# Tuning a minibinder against a CGNR zinc finger protein

The target is a CGNR zinc finger domain-containing protein from Streptomycetaceae.

Target sequence: MEESELDLDLAVELVNAFTLAGTDGTLTDVRSGADVLRRLEGHELSAELSEDDLPALGKLSAELAPVFAAGTVAEAVSVLDPLLRDAVVPARLVEDAEGSGVARWGWGRDQQGMDAMRTRLLAALAAHLVRHGTKRTGVCRADPCRCVFVDRSRARTRRYCCDRCNDRAAATAYRRRQD

Starting minibinder: SREKEYKKLLLKRVKYYLEQGYIELAYNFYKFNGGSGELLDMLKKALEAEEKGEDVKESVKKIIEIIEEELK

Folding the sequences together gives this model.
Amino acid sequence: MEESELDLDLAVELVNAFTLAGTDGTLTDVRSGADVLRRLEGHELSAELSEDDLPALGKLSAELAPVFAAGTVAEAVSVLDPLLRDAVVPARLVEDAEGSGVARWGWGRDQQGMDAMRTRLLAALAAHLVRHGTKRTGVCRADPCRCVFVDRSRARTRRYCCDRCNDRAAATAYRRRQD
Amino acid sequence: SREKEYKKLLLKRVKYYLEQGYIELAYNFYKFNGGSGELLDMLKKALEAEEKGEDVKESVKKIIEIIEEELK
């Protein structure tokens, strides 16, 4: 998975860490900032996070969530562009790995902590929007879940954040037809 | 019911954030997870007061008391 795709996955996990339903659509009783931090583990940008970052993480989550909810490119641009203008420092042009012969844009390389995370996640969302429009980003339709997702399927018809929410919605629809 | 369970969990997390002093986080969390009505307005007013540098301890305490009553 490319670095930008890993950053996009972190954006999804960050938004979903601040929803009531988990990534799998299960309602969760969030008890502490430690639960949020555990959800974000495994990404390099998360390595030095602590509970002191919780307000900043929550703010970033709230800024990113509307991008996934946008129904049109124009709407997504209206949300994302101001955030980019506020956050973005010049990208660095870098060789991907020493001797690889592959160049890439390096976002957030001269920033630390939450500033680096914000810049990289915004850049990943912007890159995704440029490539795919809004067709692959979405919000779960299995009430009451509001988890966000990226649809990587070929058909681009995903309506739910996970299989559990899909199954739950199917069961609800079946019961309504049984009247 | 799932709707009652959802509201209970929503309020518990909002209360948790308020007890930690995270008013902006509490407001954003409540708003984006379907919170509405008078409680949302109270959270917004508390956030605005904090941003102005006003003492918000009593307003936060009142919000917590309302949440606790709802959770009974």
């Amino acid at each position: 998975m490319e670095e930008s795709e890993l950053d996009l996955d972190l954006a999804v996990e960050l938004v979903n860490a601040f929803t009531l339903a988990g990534t799998d659509g299960t309602l969760t009783d969030v008890r502490s900032g430690a639960d949020v931090l555990r959800r974000l583990e495994g990404h390099e940008l998360s390595a030095e996070l602590s509970e002191d970052d919780l307000p900043a993480l929550g703010k970033l989550s709230a800024e990113l969530a509307p991008v996934f909810a946008a129904g049109t490119v124009a709407e997504a641009v209206s949300v994302l562009d101001p955030l980019l203008r506020d956050a973005v420092v010049p990208a660095r042009l870098v060789e991907d790995a020493e001797g690889s012969g592959v160049a890439r844009w390096g976002w957030g390389r001269d920033q630390q902590g939450m500033d680096a995370m914000r810049t990289r996640l915004l850049a990943a969302l912007a890159a995704h929007l440029v490539r795919h429009g809004t067709k692959r980003t979405g919000v779960c339709r299995a009430d009451p879940c509001r988890c966000v997702f990226v649809d990587r399927s070929r058909a681009r018809t995903r309506r739910y954040c996970c299989d559990r929410c899909n199954d739950r919605a199917a069961a609800t629809a079946y019961r309504r037809r049984q009247d | 019911s799932r709707e009652k369970e959802y509201k209970k969990l929503l309020l518990k997390r909002v209360k948790y954030y308020l007890e930690q002093g995270y008013i902006e986080l509490a407001y954003n969390f409540y708003k984006f997870n379907g919170g509405s009505g008078e409680l949302l307005d109270m959270l917004k007013k508390a956030l605005e007061a904090e941003e102005k540098g006003e003492d918000v301890k009593e307003s936060v305490k009142k919000i917590i008391e309302i949440i606790e009553e709802e959770l009974k």

Every structure and binding change described here is a computer prediction, not a lab measurement.

## Helix 1 and the loop after it

The first mutant combines R13F and Y22M. Judged against the starting design, its predicted hold on the target is looser. The binder's R13, in helix 1, hydrogen-bonds to the backbone of target A17 and rests against target V30, while Y22, in the following loop, lies on target P55. Phenylalanine cannot supply that hydrogen bond, and methionine lacks tyrosine's flat ring. Either loss could matter, but the mutant cannot be placed reliably on the target, so its contacts are unknown. The starting design remains the current lead.

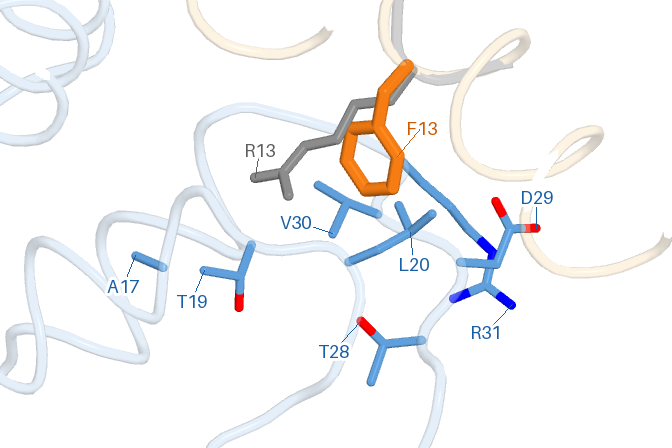
R13F laid onto the earlier design's pose near target A17 and V30, with the old side chain gray, the new one orange and target residues blue. Throughout, dashed lines are the polar contacts of just the one model drawn; the text counts only contacts that most of the models share.

There is reason to expect that L10I with R13V makes binding weaker. In the current lead, L10 touches target L20, one helical turn from the binder's R13. Both replacements branch close to the backbone, which helices tend to dislike, and valine cannot replace arginine's hydrogen bond. These are only possible causes, since the mutant's binding geometry is uncertain. Neither mutation is kept.

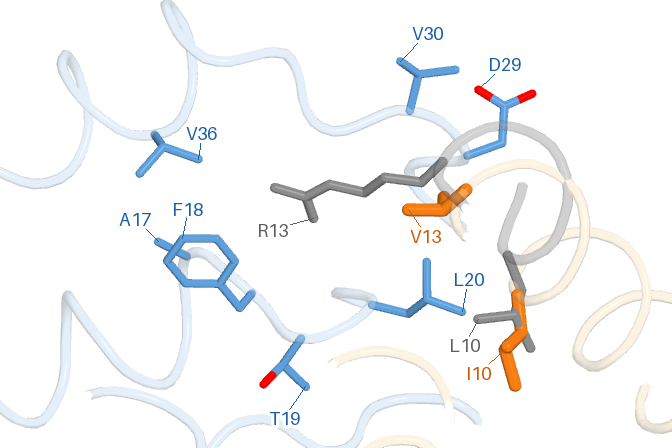
R13V and L10I, with target A17, L20 and V30.

Next comes Y6H with L10W, flagged by the prediction as probably looser than the current lead. The binder's Y6 nestles among target L20, L27 and P144. Histidine offers that hydrophobic patch a smaller, more polar ring, and tryptophan may crowd target L20. No dependable structure emerges to separate those effects, and the pair is dropped.

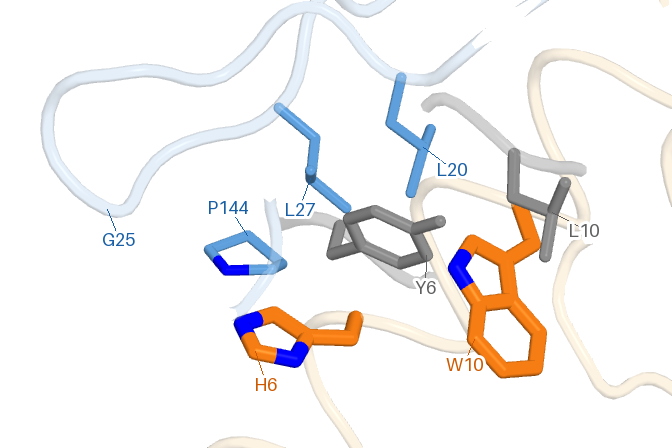
Y6H and L10W beside target L20, L27 and P144.

The L9N mutant is predicted to bind about as well as the current lead. L9, also in helix 1, spans target L20, L27, T28 and D29, whereas asparagine keeps only L20 and L27. Elsewhere, binder N33 gains contact with target L20, and binder L25 loses target G58. Position 9 apparently tolerates a polar side chain, but with no clear gain, leucine stays.

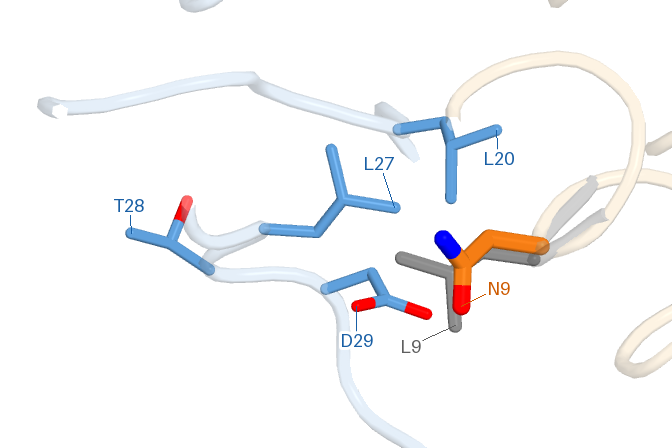
L9N with target L20, L27, T28 and D29.

## The face of helix 2

Given E24D and F29M, predicted binding drops. The binder's E24 only grazes target K59, while its F29 sits against target F18 and L20. Aspartate shortens the acid's reach, and methionine puts a flexible chain where a rigid ring meets hydrophobic neighbors. The ring looks like the greater loss, but the modelled complex is too uncertain to confirm that. The lead is unchanged.

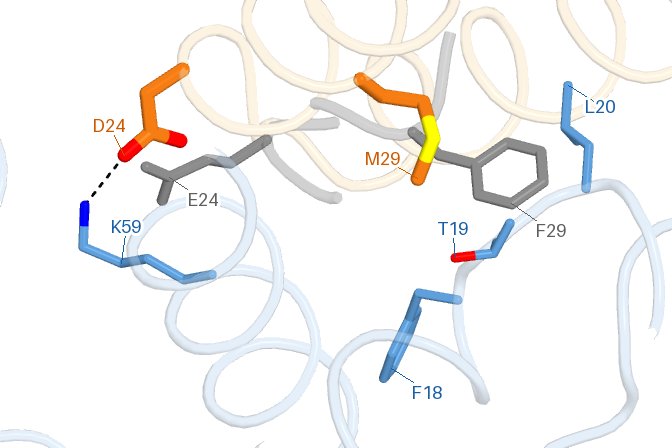
F29M and E24D, with target F18, L20 and K59.

Compared with the current lead, the mutant carrying E5D and L25F has a looser modelled grip. E5, in helix 1, merely brushes target L27, whereas L25, in helix 2, fits among target F18, L54 and G58. Phenylalanine may be too bulky for that space, though there is no trustworthy placement to check. Both mutations are set aside.

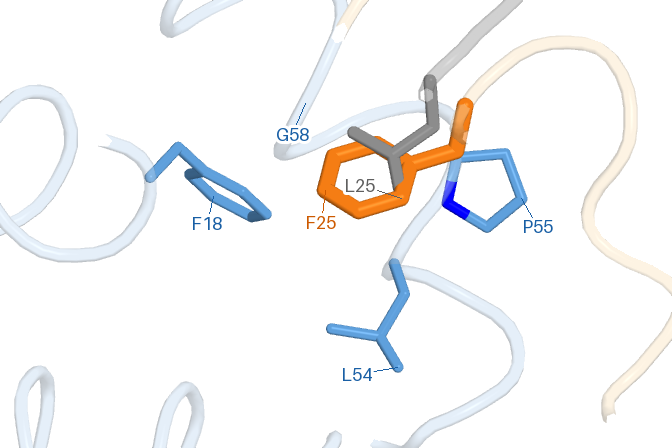
L25F among target F18, L54, P55 and G58.

E24I on its own is expected to weaken binding. The glutamate's marginal contact with target K59 does little to explain this, and the mutant settles into no clear position. Perhaps the acid contributes a longer-range attraction to the lysine, or suits the helix better than branched isoleucine. E24 stays.

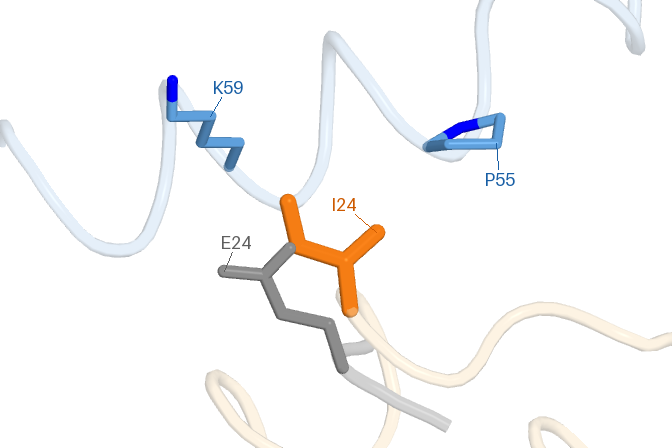
E24I near target P55 and K59.

The prediction for F32R: probably tighter than the current lead. The binder's F32 has no consistent contact with the target. Arginine hydrogen-bonds to the backbone of target V15 and F18, as well as to target T19 and S61, and leans on target A65. Next door, binder N33 also settles against target L20. A long side chain tipped with hydrogen-bond donors seems to engage polar groups that phenylalanine leaves unused. This single mutant becomes the current lead.

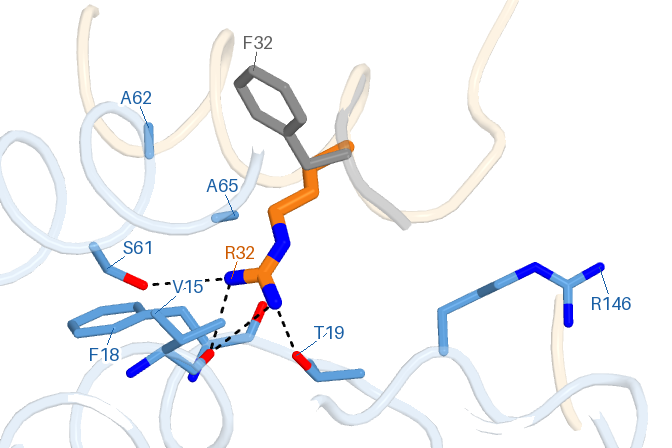
F32R with target V15, F18, T19, S61 and A65.

## Across helices 1 and 2

The mutant with Y6L and R32L is expected to bind less avidly than the current lead. At position 6, leucine keeps target L20 but no longer reaches L27 or P144. At position 32, it gives up all of arginine's hydrogen bonds and only skims target F18, A62 and A65. Binder L9 also loses target D29, while an unfavorable pairing of binder R2 with target R168 disappears. Both leucines plausibly fall short of their sites, and neither is retained.

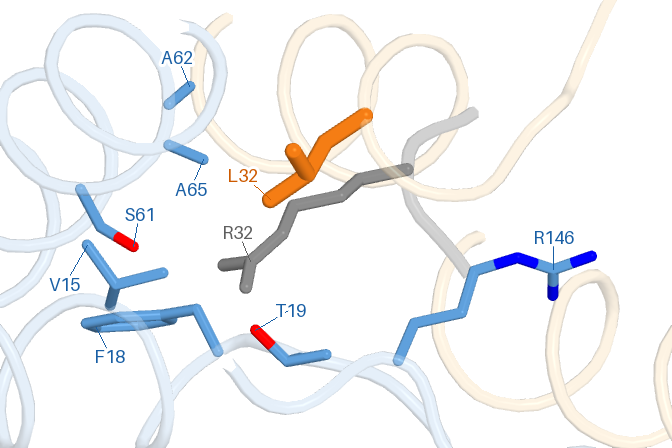
R32L with target V15, F18, T19, A62 and A65.

With R13Q and L47K, computed binding rises sharply. In the current lead, R13 hydrogen-bonds to the backbone of target A17 and V30. Glutamine bonds instead to the backbone of target R31 and lies against both V30 and R31. Binder R2 gains contact with target P144, and binder Y16 with target V30.

A neutral amide may suit this spot because it can hydrogen-bond without bringing a positive charge near the target's arginine. Position 47, in helix 3, has no lasting target contact before or after, but an indirect contribution cannot be excluded. The two mutations go forward together in the new lead.

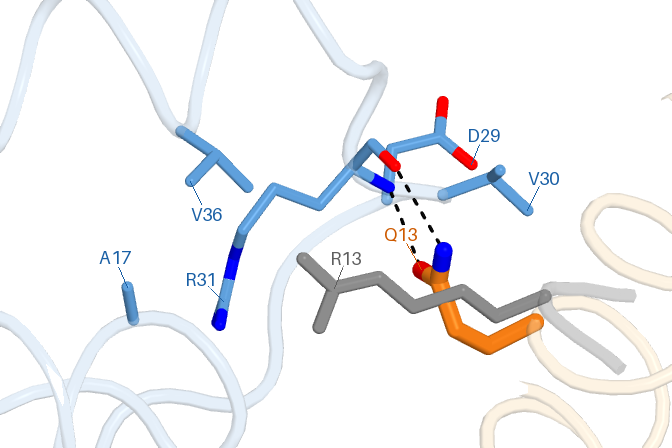
R13Q beside target A17, V30 and R31.

Judged against that lead, the mutant with Y6K and Q13E has a far looser predicted hold. Lysine retains target L20, loses L27 and P144, and puts its positive charge close to target R146. Glutamate forms a salt bridge with target R31 but gives up glutamine's backbone hydrogen bond and snug fit. Binder Y17 also parts from target F18. Whatever the salt bridge adds, it appears unable to offset the combined losses, so Y6 and Q13 stay.

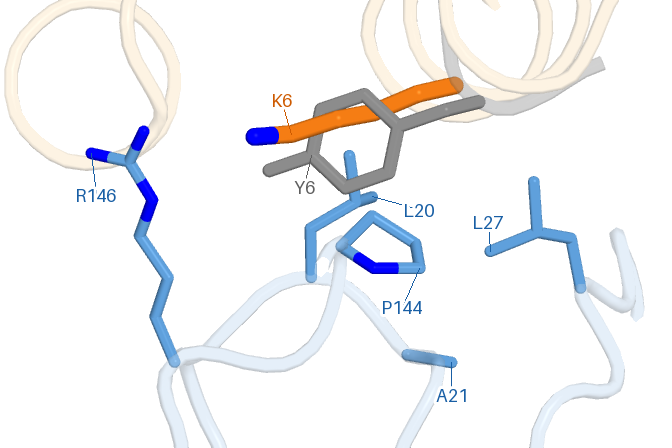
Y6K with target L20, L27, P144 and R146.

There is reason to expect that L10I with L25S makes binding much weaker. Isoleucine preserves the contact with target L20. Serine, however, leaves target F18 and comes only faintly within reach of L54 and P55, and binder N33 no longer rests against target L20. Losing hydrophobic bulk at position 25 is the likelier cause, although neither mutation is tested alone. The current lead stands.

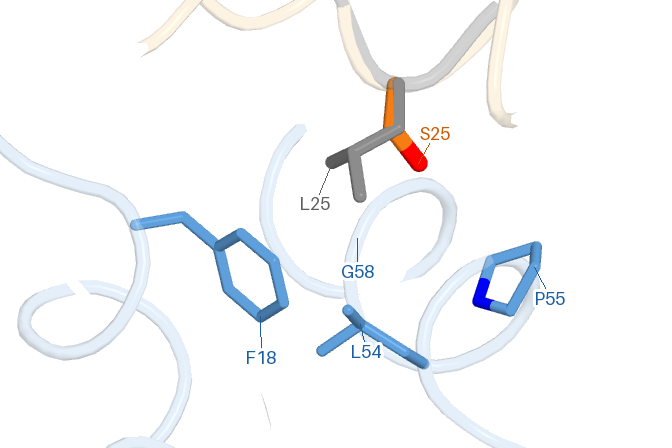
L25S near target F18, L54 and P55.

R32W with E58K is flagged as probably tighter than the current lead in the prediction. In the lead, R32 contacts target V15 and A65 and hydrogen-bonds to target T19 and the V15 backbone. Tryptophan keeps a hydrogen bond to T19 while spreading across target V15, T19, A65 and V148. Binder L9 loses its contact with target D29.

Tryptophan's ring combines a broad hydrophobic face with an NH donor. Arginine also has donors, while phenylalanine and leucine have none, which could explain the pattern at this position. Binder position 58, in helix 4, makes no stable target contact as either residue, and its share of the gain is unknown. Both mutations join the lead.

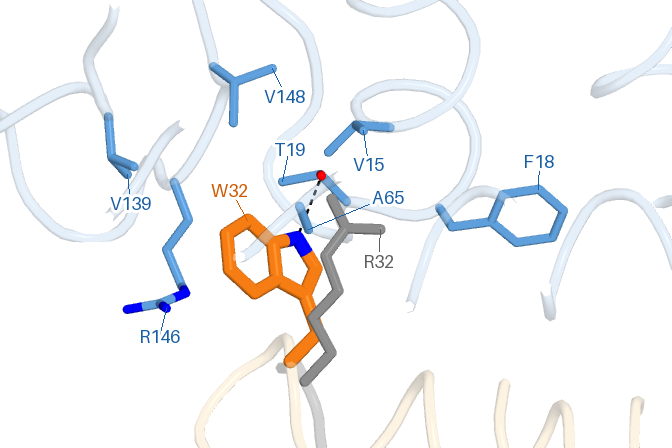
R32W with target V15, T19, A65 and V148.

## Toward the ends of helix 1

The mutant with E5D and Y16F is predicted to bind about as well as the current lead. Aspartate only just reaches target L27, where E5 now rests. Phenylalanine keeps tyrosine's contacts with target V30 and S32, suggesting that the hydroxyl is dispensable. Binder L9 regains target D29, and a salt bridge that the lead now makes between binder E24 and target K59 is lost. The pair is not carried forward.

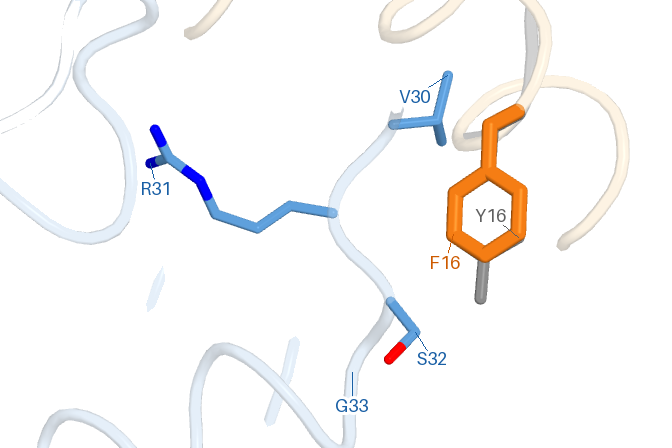
Y16F alongside target V30, R31, S32 and G33.

Given E5P, modelled binding stays level. Proline gives up the contact with target L27, while binder R2 gains one with target R168. Position 5 seems to contribute little, and proline is often less disruptive near the start of a helix than in its middle. The lead keeps E5.

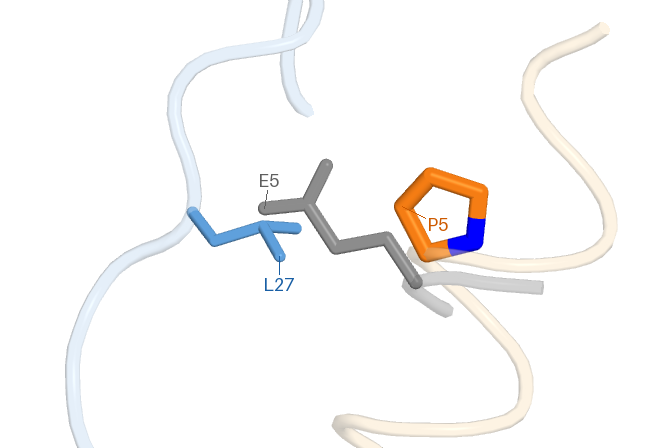
E5P with target L27.

## The whole interface

The best design overall carries R13Q, F32W, L47K and E58K. It is predicted to bind far better than the starting design, with a confidently modelled interface.

Final sequence: SREKEYKKLLLKQVKYYLEQGYIELAYNFYKWNGGSGELLDMLKKAKEAEEKGEDVKKSVKKIIEIIEEELK

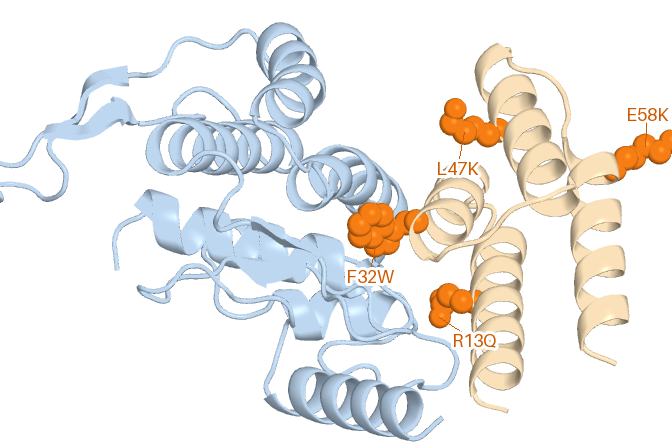
The final complex, with the target pale blue, the binder pale orange and the side chains that differ from the start as orange spheres.

The predictions favor a binder that covers the target's hydrophobic surface around F18 and L20. Binder Y6, L9, L10, Y17, L25 and F29 do this together, with Y22 extending the cover over target L54 and P55, and N33 hydrogen-bonding to the target backbone. Tyrosine at 6 and leucine at 25 look worth preserving: every mutant that replaces either fares worse, although each carries a second mutation.

At binder position 32, the predictions favor a large side chain that both fills the space by target V15 and A65 and hydrogen-bonds to target T19, as tryptophan does. At 13, they point to a neutral amide that meets the backbone of target R31. Glutamate is the preferred residue among those tried at 24, while positions 5, 9 and 16 tolerate some change. The choices to avoid appear to be a positive charge at 6 near target R146, a hydrophobic or acidic residue at 13, a much smaller or bulkier one at 25, and a side chain at 32 that cannot donate a hydrogen bond.